Client: What surface does this antibody Fv cover?

Consultant: A patch of strands and loops on a DUF6299 domain-containing protein from Streptomyces, mixing hydrophobic side chains, polar groups and exposed backbone. None of these binders has been made or assayed; structures and binding effects alike are predictions.

Client: The target sequence is: MLCAAPGPAAAAPGESITVDPTGKVAEDGTVTLSGTYRCTRAAGPVFITSSISQSRLDTRRSIGSSQALCDGAEHRWENTGKAPSNSVKPGKANVEATLMELRLTKGLPLPFFHAAQRQDVALSKG

The starting Fv is: VH: QVQLVQSGAEVKKPGASVKVSCKAFGYTFTDRPIHWVRQAPGQGLEWVGWISPANGNTRYAQKFQGRVTMTRDTSISTAYMELSRLRSDDTAVYYCARGSDREPFVIDSWGQGTMVTVSS VL: DIQMTQSPSSVSASVGDRVTIACQASQYILNLLNWYQQRPGKAPQLLIYKASTLQSGVPSRFSGSGSGTDFTLTINSLQPEDFATYYCQQGVNVPLTFGGGTKLEIK

Backbone model:
Amino acid sequence: MLCAAPGPAAAAPGESITVDPTGKVAEDGTVTLSGTYRCTRAAGPVFITSSISQSRLDTRRSIGSSQALCDGAEHRWENTGKAPSNSVKPGKANVEATLMELRLTKGLPLPFFHAAQRQDVALSKG
Amino acid sequence: QVQLVQSGAEVKKPGASVKVSCKAFGYTFTDRPIHWVRQAPGQGLEWVGWISPANGNTRYAQKFQGRVTMTRDTSISTAYMELSRLRSDDTAVYYCARGSDREPFVIDSWGQGTMVTVSS
Amino acid sequence: DIQMTQSPSSVSASVGDRVTIACQASQYILNLLNWYQQRPGKAPQLLIYKASTLQSGVPSRFSGSGSGTDFTLTINSLQPEDFATYYCQQGVNVPLTFGGGTKLEIK
């Protein structure tokens, strides 16, 4: 399922996420993506989620997640995930990274997007 | 190796203040949050608050608001916790503790603890 | 605030036994549940994070499971060094909150 987050180009003042122009794919199919982020406050946990696609016909694939520290400072993020069937190859990939808050209240969790970035990335062996 | 080294034990009277230091070794001090957690004798663990060493921003548990101040000096990689208007139920071991790299609410390193005793 | 309830508060066991410790959260916390071991007179040490991931250097006889609100720590084939107090902790957001602890004593 493609992640169709509403408003991915907008970020709250003082919040951001970037994707490094290079990433890695290991021989076992493990993908590593990275970048920077900044967020200030949140009511629930904030996740850095990342996904990858290598062609128009390719299904966008989630590559790990990590929890953000929303303290107002810039931090680096790094997500690692293994693609089923080793479908991710070295070369060009489109990466989407988001800062997504999930409010864990009574009823349904409510996602709030703090920032998002799409970036073409070069995946190298490694 | 990563190490958090705290200042020594303190004995205080009710109404006084205490300032505990926590010096960080073996990593870049500004990369990780520092949590402060306390443990009363024979009791469990209680979160006091945290500080971002990069910019000095803090969050405190509500019960400590107005009585705790957390600061840091990045030139010597040291965090501080000051607790004022001490009461006997503040008697505890106070730990500084480091948040994990990609999981900031996972504590992956603890200081040795500082016993603070508050008695008449 | 998220309340964490641990059971039992203490357990007596022998070397070689299998022990299970339970932790309940007052609300859904995903898999953001961590376990710490505290030996007498020492600071806590991270044992397991994100419910089931062992910290580097932790023996494989320790395992964690659960998600949502109910979590367990299991110690297979207890060793003498495992007699300690164990704490669960939610890692969702601040204020961080801990279970009341489970003291594991030698029988």
């Amino acid at each position: 399922m493609l992640c169709a987050a509403p408003g991915p180009a907008a970020a709250a003042p003082g919040e951001s996420i970037t994707v490094d122009p290079t990433g890695k794919v290991a021989e076992d199919g493990t993908v590593t993506l990275s970048g920077t982020y900044r967020c200030t406050r949140a009511a629930g946990p904030v996740f850095i989620t990342s996904s990858i696609s290598q062609s128009r016909l390719d299904t966008r694939r989630s590559i790990g997640s990590s929890q953000a520290l929303c303290d107002g400072a810039e931090h680096r993020w790094e997500n690692t995930g293994k693609a089923p069937s080793n479908s991710v190859k070295p070369g060009k990939a489109n990466v989407e990274a988001t800062l997504m808050e999930l409010r864990l209240t009574k009823g349904l969790p409510l996602p709030f997007f703090h920032a998002a970035q799409r970036q073409d990335v070069a995946l190298s062996k490694g | 190796q990563v190490q958090l080294v705290q200042s020594g034990a303190e004995v205080k009277k009710p109404g006084a203040s205490v300032k505990v230091s926590c010096k960080a070794f073996g990593y870049t001090f500004t990369d990780r949050p520092i949590h402060w957690v306390r443990q009363a004798p024979g009791q469990g663990l209680e979160w006091v608050g945290w500080i971002s060493p990069a910019n000095g921003n803090t969050r405190y548990a509500q019960k400590f608001q107005g009585r705790v101040t957390m600061t840091r000096d990045t030139s010597i990689s040291t965090a501080y916790m000051e607790l004022s208007r001490l009461r006997s139920d503040d008697t505890a071991v106070y730990y500084c503790a480091r948040g994990s790299d990609r999981e900031p609410f996972v504590i992956d390193s603890w200081g040795q603890g500082t016993m603070v005793t508050v008695s008449s | 605030d998220i309340q964490m309830t641990q059971s039992p508060s203490s357990v007596s066991a022998s070397v070689g036994d299998r022990v299970t410790i339970a932790c309940q959260a007052s609300q859904y916390i995903l898999n953001l549940l961590n376990w710490y071991q505290q030996r007498p007179g020492k600071a806590p040490q991270l044992l397991i994070y994100k419910a089931s991931t062992l910290q580097s250097g932790v023996p494989s006889r320790f395992s964690g499971s659960g998600s949502g609100t109910d979590f367990t720590l299991t110690i297979n084939s207890l060793q003498p060094e495992d007699f300690a107090t164990y704490y669960c902790q939610q890692g969702v957001n601040v204020p961080l909150t801990f279970g009341g602890g489970t003291k594991l004593e030698i029988k």

How are residues identified?

Consultant: Numbering is sequential along each chain. Binder residues carry HC or LC, for heavy or light chain, and unmarked residues are the target's.

Client: What does HC R59W/P104M do?

Consultant: It brings a large predicted loss. Originally, HC Arg59 sits near the similarly charged Arg41, and HC Pro104 rests against Gln67 and Leu69. The variant cannot be placed reliably, and neither mutation can be singled out.

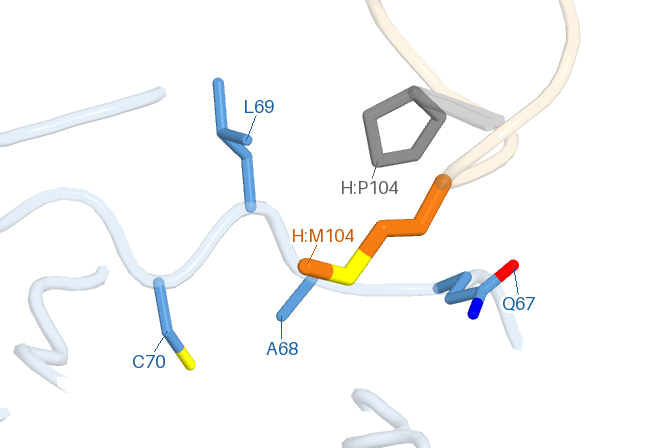
HC P104M overlaid on the earlier pose near Gln67 and Leu69, with the old side chain gray, the new orange and target residues blue. The close-ups each come from a single predicted structure, whose polar contacts are dashed; the text follows the consensus of the predictions, so the two can differ.

Client: And LC L30W, in CDR-L1?

Consultant: Computed binding goes up, making this the best design so far. The leucine contacts Phe47 and Leu102, whereas the tryptophan spans Pro45, Leu102 and Leu104. Its broad ring probably covers more of this hydrophobic patch.

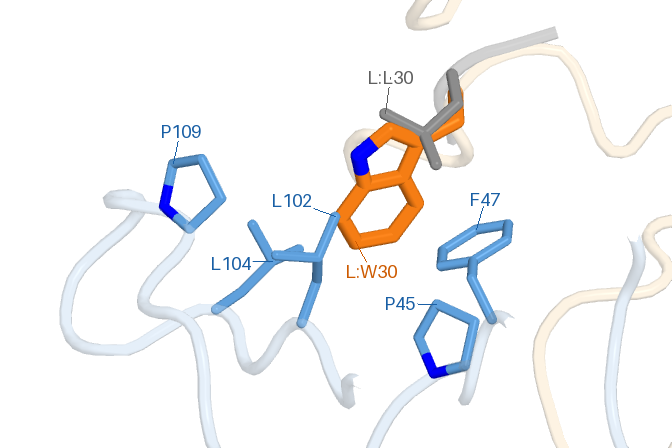
LC L30W with Pro45, Phe47, Leu102 and Leu104.

Client: What about adding HC P33Y/R102H?

Consultant: That is predicted to be very damaging. Beforehand, HC Pro33 lies against Leu69, while HC Arg102 makes a salt bridge to Glu78 and a backbone hydrogen bond to Gln67. No dependable pose emerges to show which contacts suffer.

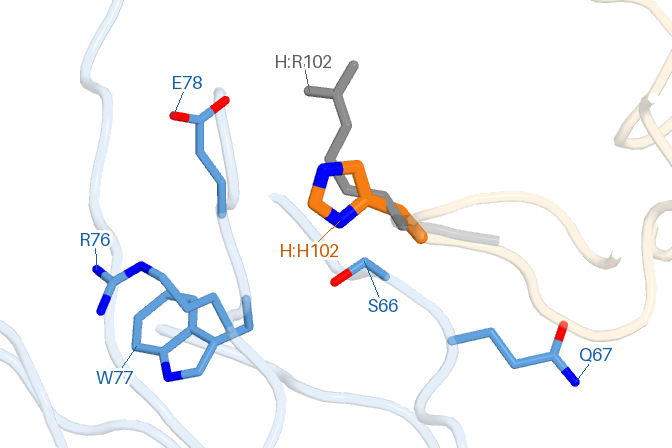
HC R102H near Gln67 and Glu78.

Client: How does HC G99N, in CDR-H3, fare?

Consultant: It gives a predicted gain and is carried forward. The glycine has no steady contact, and the asparagine only grazes Leu69, so the benefit may be indirect. HC Asn55 gains a hydrogen bond to the Gly72 backbone, HC Pro104 meets Ala68, and LC Leu32 meets Gln67. Meanwhile, HC Arg102 loses its salt bridge and backbone bond, and HC Phe105 leaves Gln67.

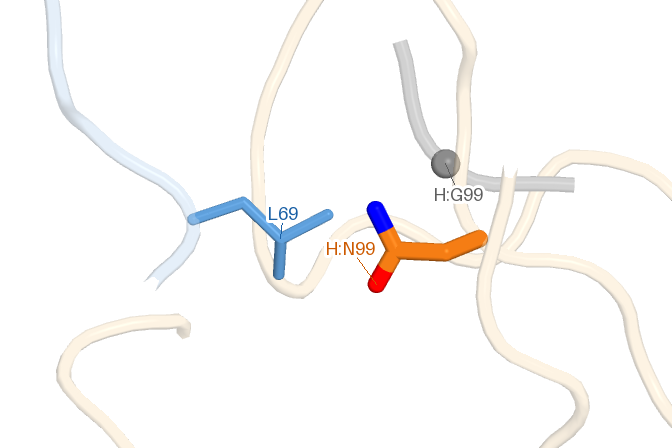
HC G99N beside Leu69.

Client: What happens with HC P33D, in CDR-H1?

Consultant: Computed binding goes down sharply. Both residues contact Leu69 and Asp71, but the new carboxylate probably repels Asp71 and sits poorly against a leucine. HC Trp50 also loses its contact with Leu69.

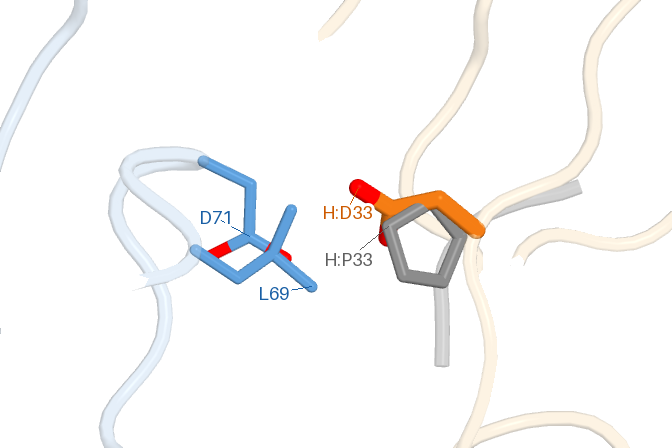
HC P33D with Leu69 and Asp71.

Client: And LC N93D, in CDR-L3?

Consultant: It is computed to be unfavorable. The asparagine hydrogen-bonds to the Ala42 backbone, while the aspartate merely brushes Ala43, plausibly because its side chain cannot donate a hydrogen bond. The HC Asn55 bond to Gly72 and the LC Leu32 contact with Pro45 also disappear.

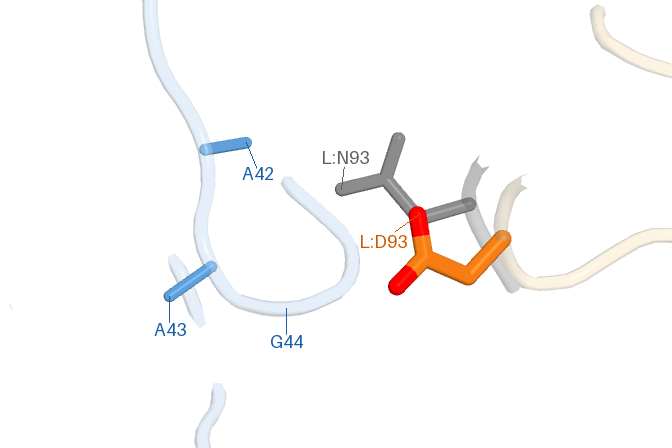
LC N93D beside Ala42, Ala43 and Gly44.

Client: What comes of HC P33N/P104V?

Consultant: A predicted loss. HC Asn33 keeps the proline's contact with Leu69 but not Asp71, and HC Asn55 lets go of Gly72. HC Val104 retains Gln67, Ala68 and Leu69. That suggests HC position 33 is responsible, though the pair doesn't isolate it.

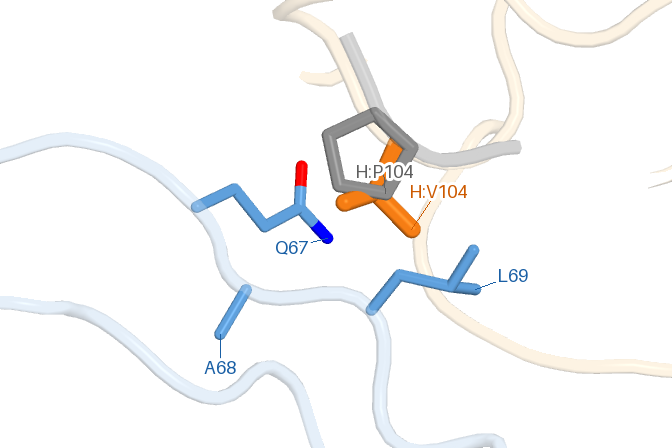
HC P104V along Gln67, Ala68 and Leu69.

Client: How about HC S52N/LC W30L?

Consultant: The pair is computed to be strongly unfavorable, with no trustworthy placement. It replaces both the serine that hydrogen-bonds to Asp71 and the tryptophan covering Pro45, Leu102 and Leu104. Either mutation could contribute.

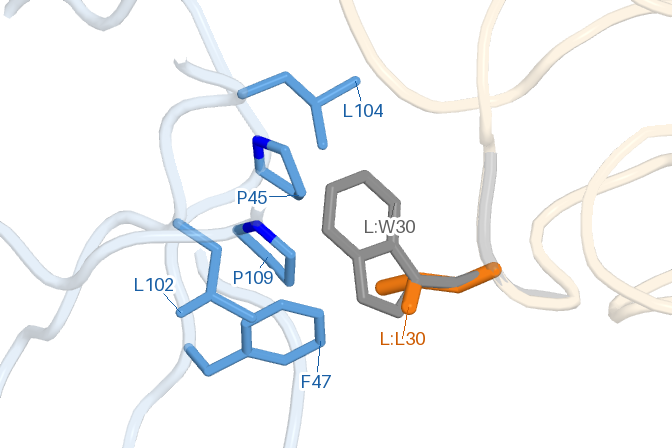
LC W30L overlaid on the earlier pose near Pro45, Leu102 and Leu104.

Client: And LC W30V alone?

Consultant: The predicted loss is large. Valine only skims Pro45, Phe47 and Leu102, and misses Leu104. It is hydrophobic, but apparently too short to fill the tryptophan's place.

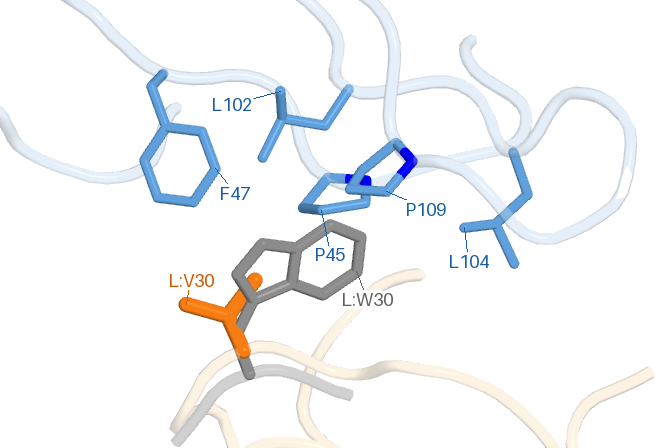
LC W30V with Pro45, Phe47, Leu102 and Leu104.

Client: What does the nearby LC L32T do?

Consultant: Computed binding goes down. Leucine nestles against Pro45 and Gln67, whereas threonine keeps only a faint contact with Gln67. The shorter, more polar side chain probably leaves this spot underfilled.

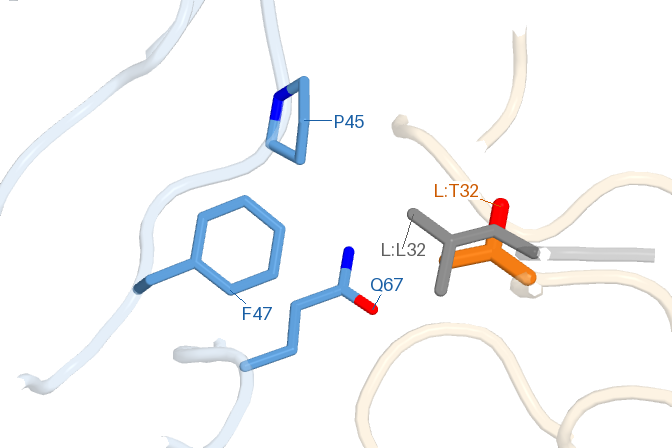
LC L32T near Pro45, Phe47 and Gln67.

Client: What about HC D31A/F105V?

Consultant: This variant is predicted to be advantageous and becomes the best design so far. HC position 31 scarcely reaches His75 with either residue. HC Val105 contacts Gln67 as well as the phenylalanine's partner, Leu69, while HC Pro104 gives up Gln67 and Ala68. Valine may fit the strand better, or removing a negative charge may help; the effects aren't separated.

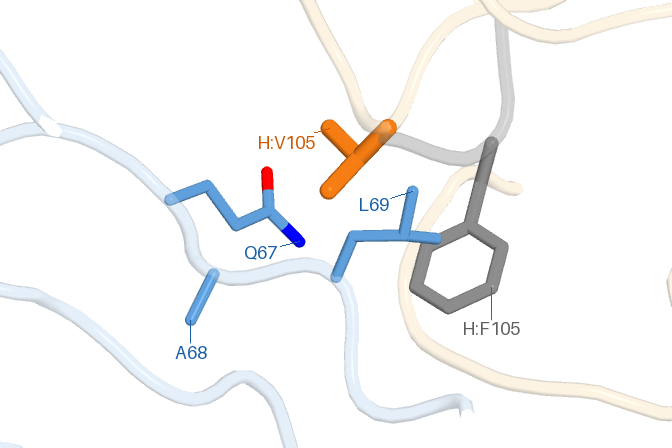
HC F105V beside Gln67, Ala68 and Leu69.

Client: How does LC L32F/N93E fare on that background?

Consultant: It is predicted to be severely damaging. LC Leu32 contacts Pro45 and Gln67, and LC Asn93 now bonds to the Ala43 backbone. Crowding or loss of a hydrogen-bond donor could matter, but the variant's pose is too uncertain to tell.

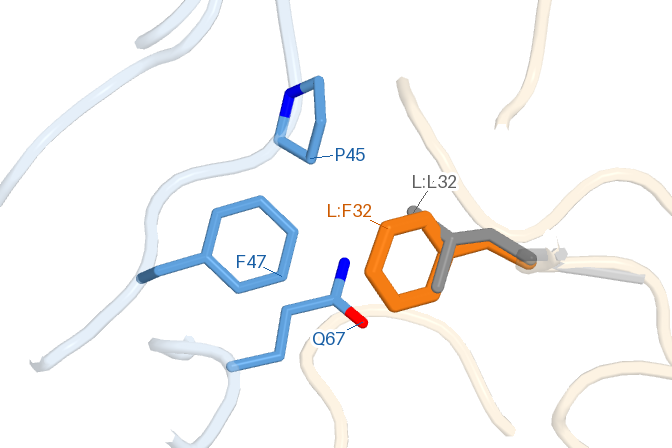
LC L32F overlaid on the earlier pose near Pro45, Phe47 and Gln67.

Client: And HC P33F?

Consultant: Computed binding drops steeply. The proline here contacts Leu69; phenylalanine reaches Asp71 too, but the pose shifts. HC Trp50 loses Asp71, HC Asn55 loses Gly72, and Gln67 passes from HC Val105 to HC Pro104. The ring seems too bulky for this spot.

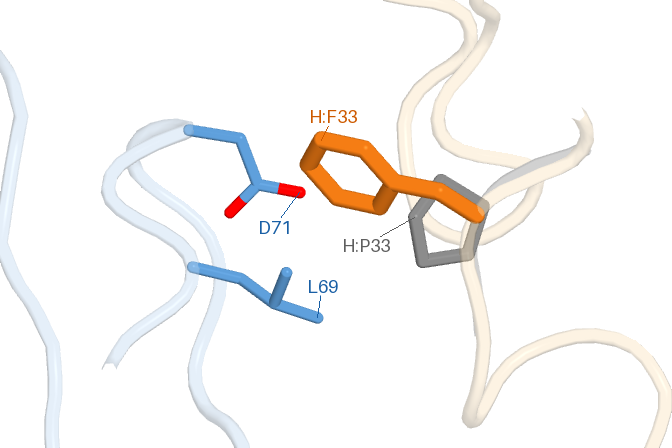
HC P33F near Leu69 and Asp71, with the old binder overlaid on the new pose.

Client: What is the effect of LC Q27I/L32Q?

Consultant: A large predicted loss. LC Gln27 has only a glancing contact with Leu104, while LC Leu32 sits against Pro45 and Gln67. Losing that leucine is a plausible cause, but without a credible pose the contacts cannot settle it.

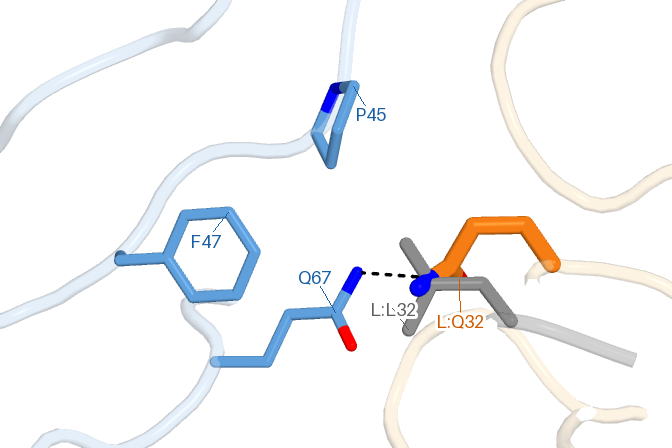
LC L32Q with Pro45, Phe47 and Gln67.

Client: And HC P33A?

Consultant: It is computed to be highly unfavorable. Alanine hardly reaches Leu69, where proline rests. HC Asn55 loses Gly72 and HC Val105 loses Gln67, although HC Pro104 regains Gln67 and Ala68. Since both smaller and larger residues fare poorly, proline's shape and rigidity probably matter.

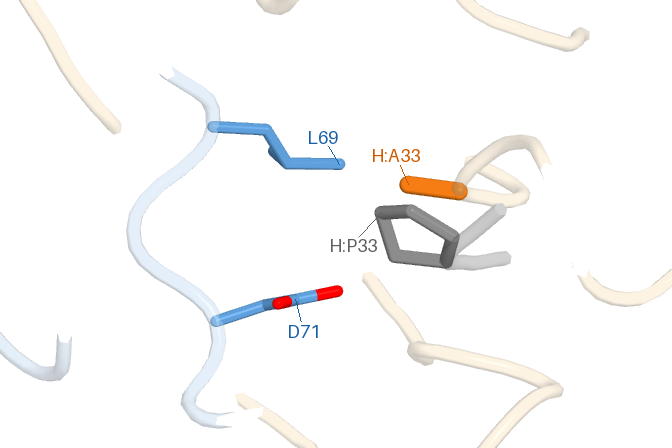
HC P33A beside Leu69 and Asp71.

Client: Which design is best overall?

Consultant: The one carrying HC D31A/G99N/F105V and LC L30W. It shows a large predicted gain over the start, with a moderately confident interface. Its sequence is: VH: QVQLVQSGAEVKKPGASVKVSCKAFGYTFTARPIHWVRQAPGQGLEWVGWISPANGNTRYAQKFQGRVTMTRDTSISTAYMELSRLRSDDTAVYYCARNSDREPVVIDSWGQGTMVTVSS VL: DIQMTQSPSSVSASVGDRVTIACQASQYIWNLLNWYQQRPGKAPQLLIYKASTLQSGVPSRFSGSGSGTDFTLTINSLQPEDFATYYCQQGVNVPLTFGGGTKLEIK

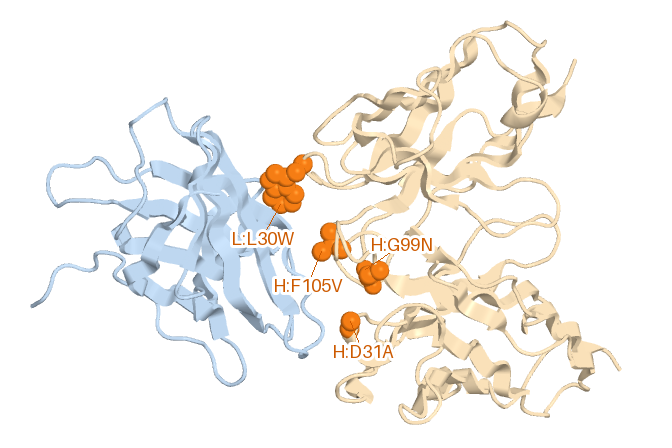
The final complex, with the target pale blue, the binder pale orange and mutated side chains as orange spheres.

Client: So what does this target want from a binder?

Consultant: The predictions favor a broad aromatic at LC position 30, covering Pro45, Leu102, Leu104 and Pro109, with LC Leu32 bridging Pro45 and Gln67. They favor close packing around Leu69 from HC Pro33, HC Trp50, HC Asn99, HC Pro104 and HC Val105, though the valine is assessed only together with HC Ala31.

Neutral polar groups supply the modelled hydrogen bonds: HC Ser52 to Asp71, the LC Gly91 backbone to Gln67, and HC Asn55, HC Asn57 and LC Asn93 to the backbones of Gly72, Asp71 and Ala43, respectively.

The predictions argue against replacing HC Pro33, shortening the hydrophobic side chains at LC positions 30 and 32, or putting an acid at HC position 33 or LC position 93.